# Nanobody design against a Bacillus SpoVG family protein

Target, the SpoVG family protein: MEIKVNEQAQKFHLATNQGNWQPMIGHAIQIDEFTLCACPMFDTVFGTVLNISEVTTGHRVLLPIPVVGDAYEKTSTAAGTVAFLRTEVAEEIKRVINKVGKQKIIEQIEKSKKYNAEHLPEMPPIEDVDRDWMSDETADATH

Starting nanobody (both chains numbered sequentially): DVQLVESGGGLVQPGGSLRLSCAASESIYSIFDMAWYRQGPGEQRELVAVISFTGSALYADSVKGRFTISRDNAKNMVYLLMSNLRPEDTAVYYCNRLDSGPWGQGTQVTVSS

Predicted complex (target, then binder):
Amino acid sequence: MEIKVNEQAQKFHLATNQGNWQPMIGHAIQIDEFTLCACPMFDTVFGTVLNISEVTTGHRVLLPIPVVGDAYEKTSTAAGTVAFLRTEVAEEIKRVINKVGKQKIIEQIEKSKKYNAEHLPEMPPIEDVDRDWMSDETADATH
Amino acid sequence: DVQLVESGGGLVQPGGSLRLSCAASESIYSIFDMAWYRQGPGEQRELVAVISFTGSALYADSVKGRFTISRDNAKNMVYLLMSNLRPEDTAVYYCNRLDSGPWGQGTQVTVSS
Repeated sequence: MEIKVNEQAQKFHLATNQGNWQPMIGHAIQIDEFTLCACPMFDTVFGTVLNISEVTTGHRVLLPIPVVGDAYEKTSTAAGTVAFLRTEVAEEIKRVINKVGKQKIIEQIEKSKKYNAEHLPEMPPIEDVDRDWMSDETADATH
Repeated sequence: DVQLVESGGGLVQPGGSLRLSCAASESIYSIFDMAWYRQGPGEQRELVAVISFTGSALYADSVKGRFTISRDNAKNMVYLLMSNLRPEDTAVYYCNRLDSGPWGQGTQVTVSS
């Protein structure tokens, strides 16, 4: 199973339970035929986590991955985040896909598309993010 | 529109066990990560356990090794097996999608000697 992490940050759209899309900044992770996105978030119980969602549906395909201990400091930079995605996150994604099987993930994605068609508007386009431009906007969200 | 109903709470002595159940009214809930939350007296609601659609689980540190979350998507059920219960586990327990409201009535768990 081959995994490739896009170093270019992008704005993705996560499905909400409120009938809308939540824009989140993260990195695409290509794994065979799947495109996932890893978006840092703050959780009041687990602290900083990575949300791992499928890009076309905005639905999670893994539980959020806690960023704990020295990983928190390592992911305070873009380069550190990409390195973390290539190592620990990539191994967790492989583990989940091997356990579940690709066919179940494909079926989940198809069910999620049907759900979205009934509950969400059309997803906005995914756009590249200029990191220098975005530093002020992201200062309040995570770090 | 979709209803979640929690059950299985009750009064139990310290060290005891309970199994909570969460019934979803529709099979669509099989696509979501599902979670148990709890709210003790005078406390904020806190996440207890999460289970993904794939069956992977994550637990709050306070319950690791004592609680087990599971699901049966064919029956539209989510479960929380609580073992070695302590007085601090006393709370109303709620089932829901991860990071979601609205909340149902919950099920009361009381751990007292």

Every structure and binding outcome described here is a computed prediction, not a measurement.

## 1. Thr54Val

Thr54 in the binder's CDR2 rests against Val100 on a target helix. With valine here, predicted affinity falls, and the starting sequence remains the working design. The variant has no reliable pose to inspect. The two side chains are similar in shape, so the threonine hydroxyl may matter.

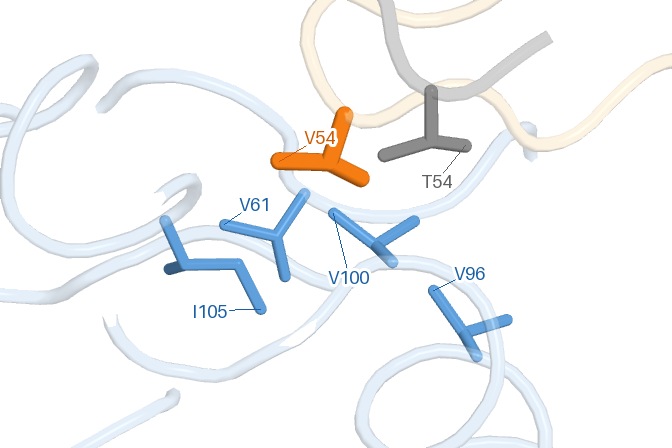
Thr54Val near target Val96 and Val100, with the old side chain gray, the new one orange and target residues blue. In every panel, a dashed line is a polar contact in that particular model; the description keeps to bonds found in a majority of the models.

## 2. Asp99Arg and Gly101Tyr

In CDR3, Asp99 forms a salt bridge with target Arg60 but also lies near target Asp43, while Gly101 grazes target Asn17. The calculation disfavors the pair, which is dropped. No dependable pose emerges. Placing a positive charge beside Arg60 is a plausible cost, though the bulky tyrosine could also contribute.

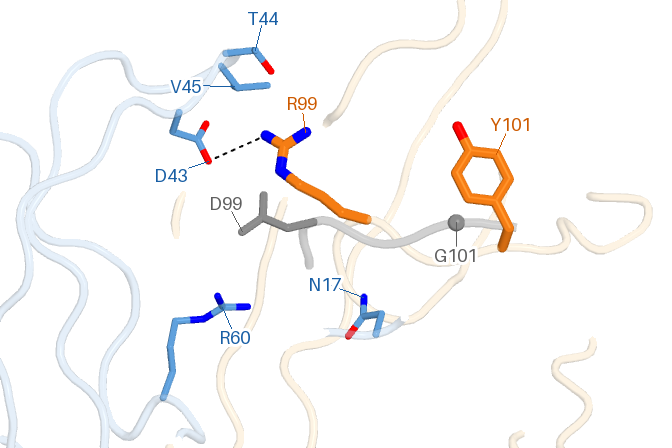
Asp99Arg and Gly101Tyr with target Asn17, Asp43 and Arg60.

## 3. Phe32Leu and Leu58Val

Phe32 in CDR1 lies against target Tyr115, and Leu58 in CDR2 against target Phe46 and Leu63. This variant scores below the working design and is set aside. Its placement is uncertain, but both mutations shrink hydrophobic side chains and may loosen the packing.

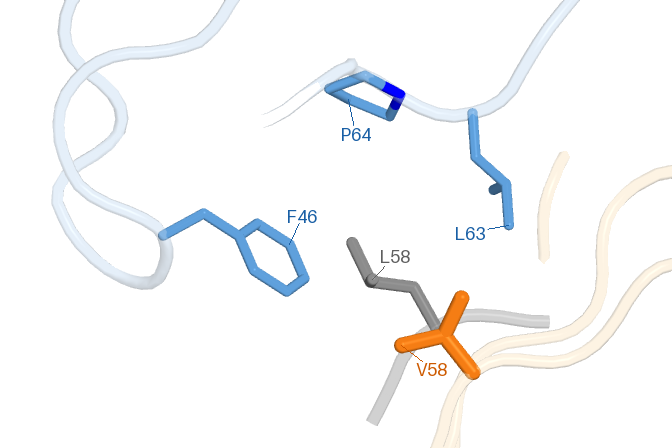
Leu58Val with target Phe46, Leu63 and Pro64.

## 4. Thr54Arg

The binder's threonine beside target Val100 now becomes long and positively charged. Predicted affinity falls sharply, and Thr54 stays. The model cannot place this variant confidently. Nearby target Arg95 and Lys99 could repel arginine; taken with the valine result, this suggests the site suits a small polar residue.

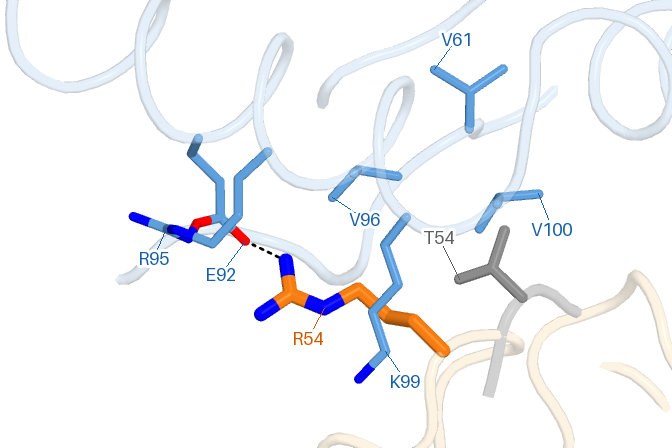
Thr54Arg with target Arg95, Lys99 and Val100.

## 5. Leu58Ile and Gly101Met

Binder Leu58 touches target Phe46 and Leu63, and Gly101 sits at the edge of target Asn17. The variant scores level with the working design, which is retained. Ile58 keeps only the Leu63 contact, while Met101 hydrogen-bonds to Asn17 through its backbone. The changes may offset each other, or both may matter little.

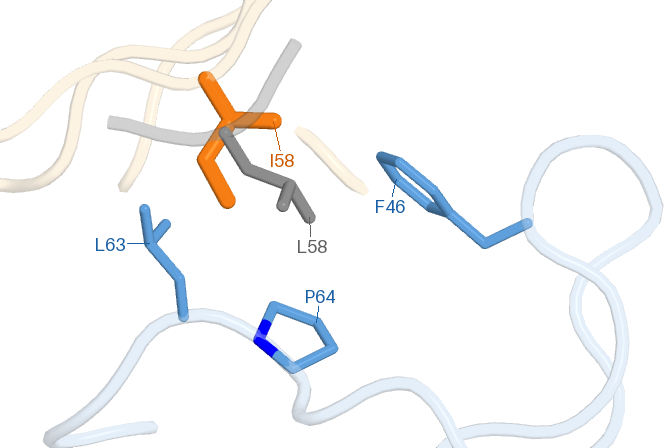
Leu58Ile with target Phe46, Leu63 and Pro64.

## 6. Ser56Asp

Ser56 in CDR2 only brushes target Leu63, Arg95, Val96 and Lys99. Aspartate is expected to enhance affinity greatly, and this variant becomes the working design.

Asp56 forms salt bridges with Arg95 and Lys99 and packs against Leu63. Binder Phe53 also gains target Lys104 and Ile105, and the backbone of binder Thr54 hydrogen-bonds to Lys99. Pairing with two positive residues apparently outweighs the closeness of negatively charged target Glu92.

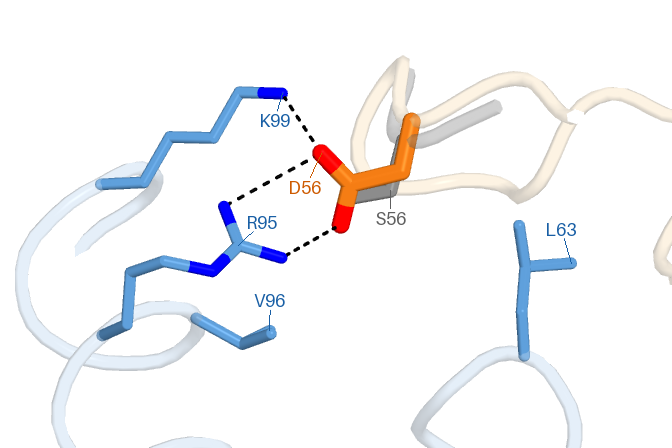
Ser56Asp with target Leu63, Arg95, Val96 and Lys99.

## 7. Ile31Ala and Phe53Gly

Ile31 in CDR1 touches target Lys111 and Tyr115, with a backbone hydrogen bond to target Gln108. Phe53 in CDR2 covers target Val61, Lys104, Ile105 and Gln108. The variant is less likely to bind, by the model, and is discarded.

The pose shifts. Ala31 loses Lys111 but adds a backbone bond to target His59, and Gly53 hardly reaches Gln108. New contacts elsewhere probably cannot make up for so much lost hydrophobic surface.

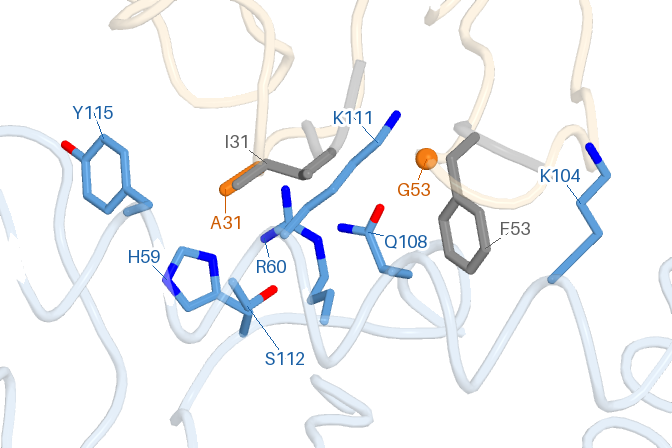
Ile31Ala and Phe53Gly with target His59, Gln108, Lys111 and Tyr115.

## 8. Phe53Trp and Ser100Gly

Binder Phe53 sits between target Val61 and the helix bearing Ile105 and Gln108. Ser100 in CDR3 bonds through its backbone to target Asn17. The calculation favors this variant, and both mutations enter the working design.

Trp53 keeps those three contacts, gives up target Lys104 and hydrogen-bonds to the backbone of target Arg60, which phenylalanine's ring cannot do. Gly100 retains the Asn17 bond, and binder Asp99 gains one. The indole is an appealing explanation, but the two mutations are not separated here.

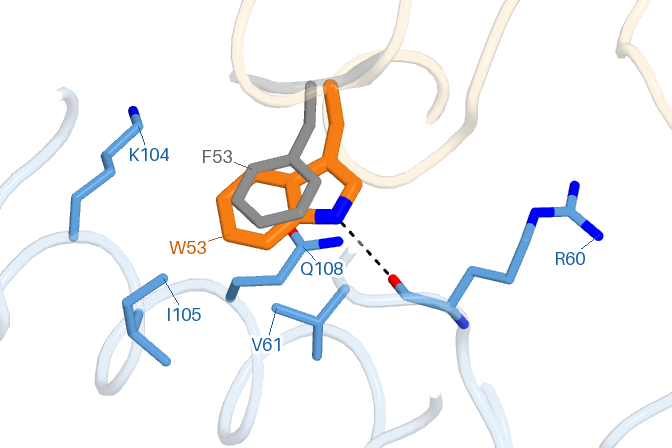
Phe53Trp with target Arg60, Val61, Ile105 and Gln108.

## 9. Asp56Ser

This reversion replaces the binder aspartate that pairs with target Arg95 and Lys99. Predicted affinity falls, so Asp56 is kept. Serine merely grazes target Leu63, and binder Thr54 loses its contact with target Val96 and its bond to Lys99. The result supports the value of negative charge here in this pose.

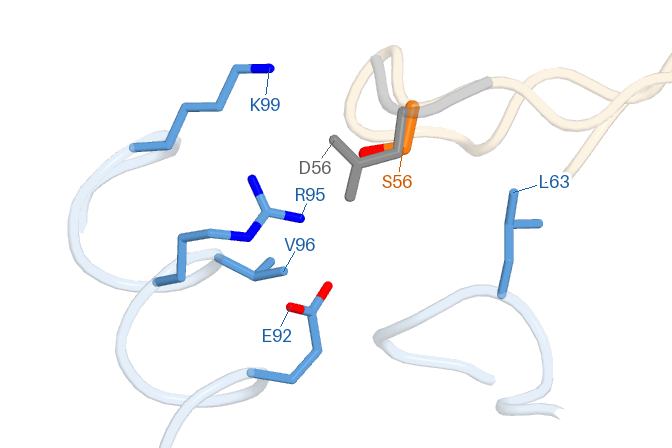
Asp56Ser with target Leu63, Glu92, Arg95 and Lys99.

## 10. Phe32Glu and Asp99Ala

Binder Phe32 packs against target Tyr115, and Asp99 has a salt bridge to target Arg60 and a backbone bond to target Asn17. The variant scores far below the working design and goes no further. Glu32 finds no stable partner, Ala99 keeps only the backbone bond, and binder Ile31 loses Tyr115 too. Lost aromatic packing and lost charge pairing could both contribute.

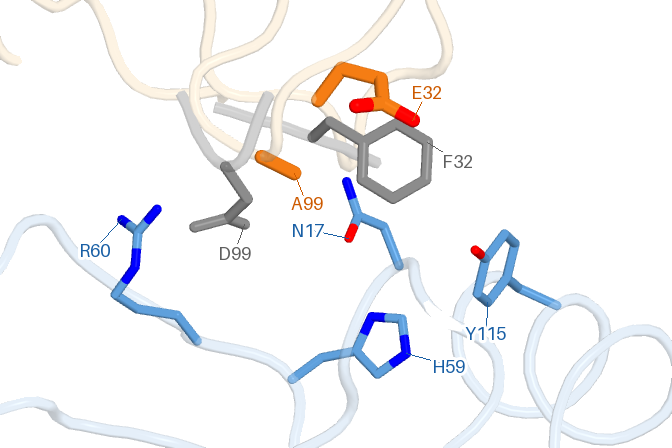
Asp99Ala and Phe32Glu with target Asn17, Arg60 and Tyr115.

## 11. Trp53Leu

Binder Trp53 contacts target Val61, Ile105 and Gln108 and bonds to the target's Arg60 backbone. Leucine is expected to reduce affinity severely, and tryptophan stays. Leu53 reaches only Gln108, which neighboring Ile31 no longer holds. Hydrophobicity alone seems insufficient: the position appears to need a broad aromatic ring.

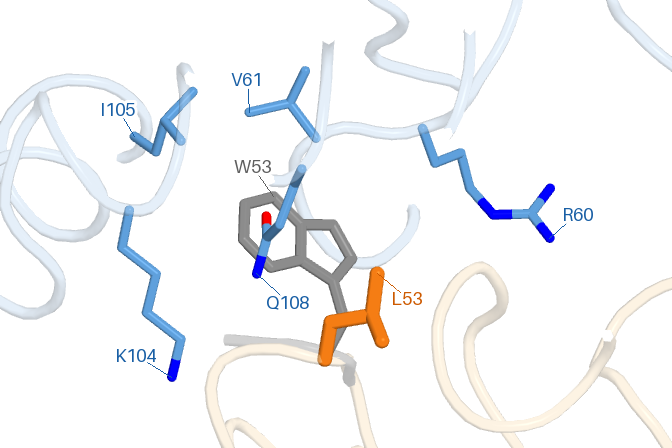
Trp53Leu with target Arg60, Val61, Ile105 and Gln108.

## 12. Asp99Ile

Binder Asp99, the partner of target Arg60, is now changed on its own. The calculation strongly disfavors isoleucine, leaving the working design unchanged. The backbone bond to target Asn17 survives, but the salt bridge goes, and binder Trp53 moves its hydrogen bond from the target's Arg60 backbone to that of Val61. The missing carboxylate is the likeliest cause, consistent with the arginine and alanine variants.

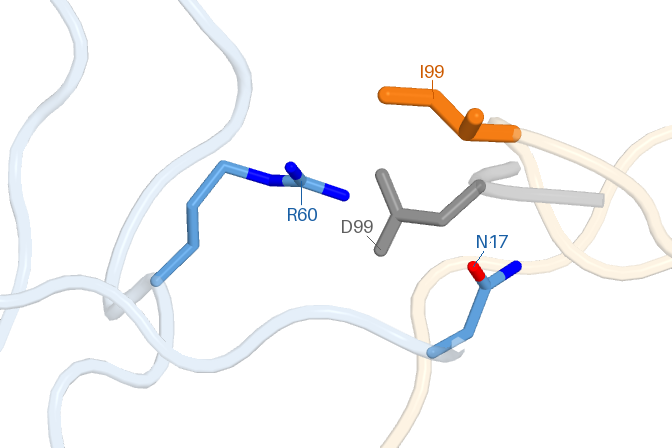
Asp99Ile with target Asn17 and Arg60.

## 13. Leu58Lys and Gly100Ser

Binder Leu58 lies on target Phe46 and Leu63, while Gly100 makes a backbone bond to target Asn17. Predicted affinity is essentially unchanged, and neither mutation is adopted. Lys58 keeps Leu63 and trades Phe46 for a hydrogen bond to the backbone of target Pro64, perhaps an even exchange. Ser100 makes only the bond that glycine made.

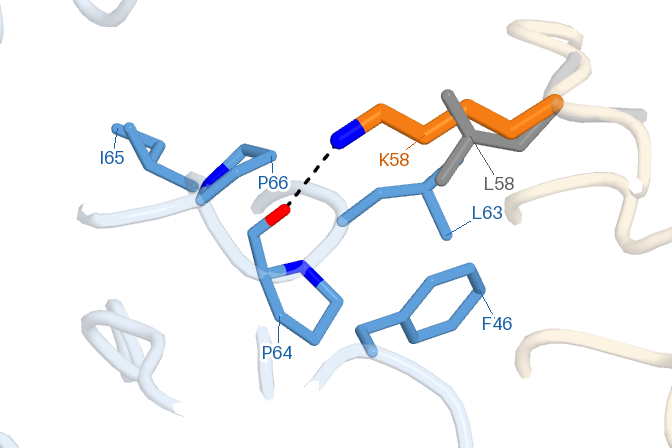
Leu58Lys with target Phe46, Leu63 and Pro64.

## 14. Asp33Leu and Gly100Ser

Asp33 in CDR1 forms a salt bridge with target Arg60 and touches target Leu63; binder Gly100 bonds to target Asn17. Predicted affinity rises, making this the working design.

The pose shifts, and Leu33 packs against target Arg60, Leu62 and Leu63. Ser100 keeps Asn17, adds hydrogen bonds to target His59, Asn116 and the Ala15 backbone, and nestles against target Ala15, Tyr115 and Leu120. Binder Ile31 and Phe32 leave Tyr115, with Ile31 moving onto target Lys104 and Ile105. Serine made no such network in variant 13, so leucine may enable a pose that serine then supports, though neither mutation is tested alone.

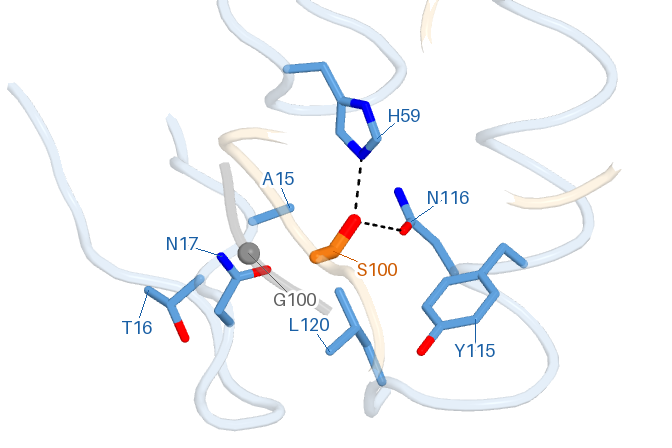
Gly100Ser with target Ala15, Asn17, His59 and Asn116, the old binder laid onto the new pose.

## 15. Ile28Leu and Ser100Gly

Ile28 in CDR1 touches target Tyr115, and binder Ser100 bonds to target Ala15, Asn17, His59 and Asn116. This variant is much less likely to bind, by the model, and is not kept. Leu28 has no lasting contact, Gly100 retains only Asn17, and binder Arg97 loses His59 and Tyr115. Losing the serine network probably matters in this pose, but the changed branching at position 28 may share the blame.

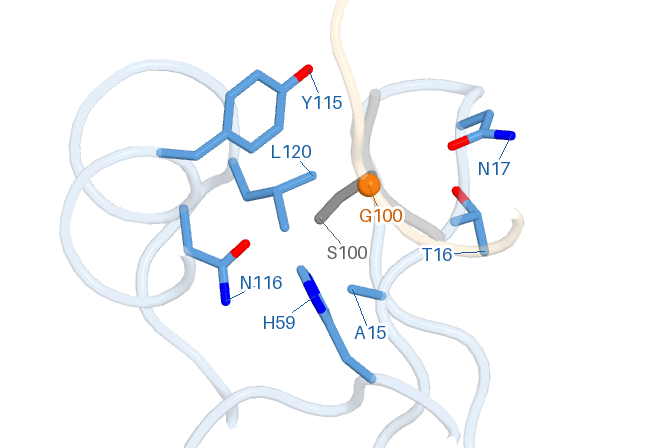
Ser100Gly with target Ala15, Asn17, His59 and Asn116.

## 16. Arg97Val and Asp99Tyr

In CDR3, Arg97 packs against target His59 and Tyr115 and bonds through its backbone to target Asn17. Asp99 touches His59 and holds target Arg60 by a salt bridge and a hydrogen bond. The variant scores below the working design, which stands.

Val97 makes no steady contact. Tyr99 lies against Arg60 and bonds to target Asp43 and the Asn17 backbone, but the salt bridge is gone, as are binder Ser100's backbone bonds to target Ala15 and Asn17. The new bonds seem not to repay these losses.

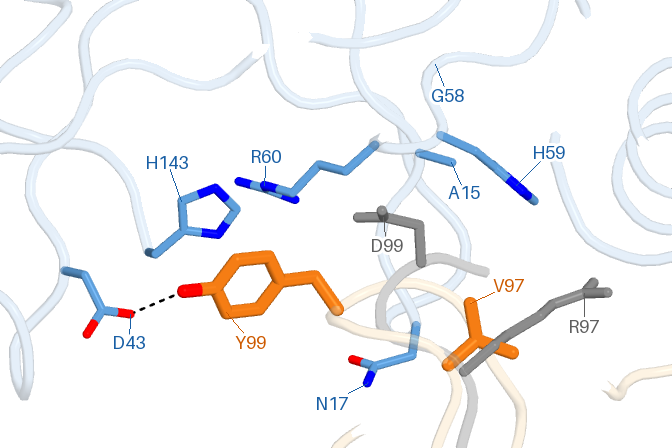
Asp99Tyr and Arg97Val with target Asn17, Asp43, His59 and Arg60.

## 17. Tyr29Gly and Pro102Leu

Tyr29 in CDR1 makes a backbone bond to target Lys111, and Pro102 in CDR3 rests on target Tyr115. The pair is expected to reduce affinity and is left behind. Leu102 keeps Tyr115 and adds target His119, but Gly29 only skims the helix, and binder Glu26 and Ile28 lose Lys111 and Tyr115, respectively. Adding a glycine and removing a proline may make both loops too flexible.

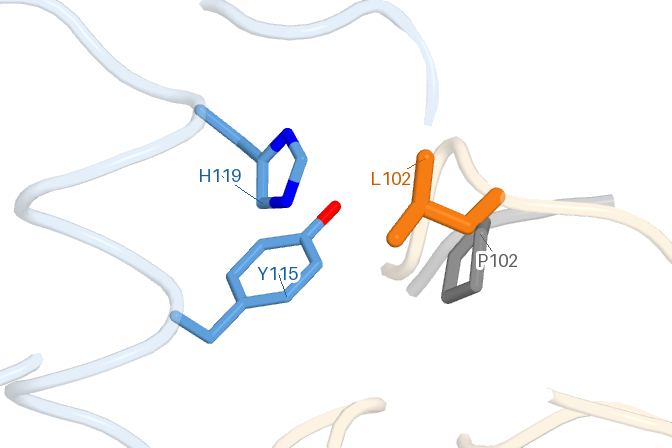
Pro102Leu with target Tyr115 and His119.

## 18. Val50Thr and Ser52Ile

In CDR2, Val50 contacts target Phe46 and Leu63, and Ser52 also touches Leu63. Predicted affinity falls steeply, and the working design is unchanged. With no trustworthy pose, the cause is uncertain: threonine may bring a hydroxyl into a hydrophobic patch, or isoleucine may crowd Leu63.

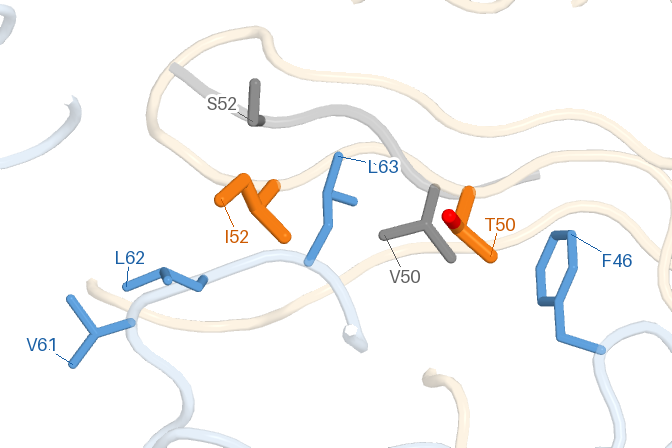
Ser52Ile and Val50Thr with target Phe46, Val61, Leu62 and Leu63.

## What the predictions favor

The best design is variant 14, which carries Asp33Leu, Phe53Trp and Ser56Asp, with Ser100 restored. It scores far above the starting nanobody, and its interface is predicted with confidence.

Final sequence: DVQLVESGGGLVQPGGSLRLSCAASESIYSIFLMAWYRQGPGEQRELVAVISWTGDALYADSVKGRFTISRDNAKNMVYLLMSNLRPEDTAVYYCNRLDSGPWGQGTQVTVSS

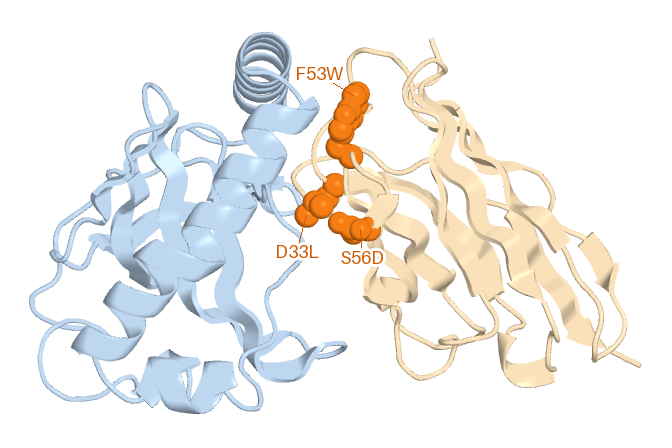
The final complex, with the target pale blue, the binder pale orange and side chains that differ from the start as orange spheres.

The predictions favor hydrophobic cover over target Phe46, Leu62 and Leu63, supplied by binder Leu33, Leu47, Val50 and Leu58. Position 58 appears fairly tolerant, as variants with isoleucine or lysine score level. Along the target helix, binder Ile31 and Phe32 cover Ile105 and Gln108, while Ile28, Arg97 and Pro102 meet Tyr115. Binder position 53 does best with a large aromatic, which in the final pose rests on target Val100.

Among polar contacts, the calculation favors binder Asp99 against target Arg60, CDR3 backbone bonds to target Asn17 and, in the final pose, a small hydroxyl side chain at binder position 100. Aspartate is also favored at binder position 56, although its salt bridges to target Arg95 and Lys99 are not seen in the final model.

The predictions argue against replacing binder Asp99, shrinking Trp53 or exchanging Thr54 for valine or arginine. Less directly, because the mutations came in pairs, they discourage trimming CDR1's hydrophobic side chains or adding polarity at binder position 50 together with bulk at 52.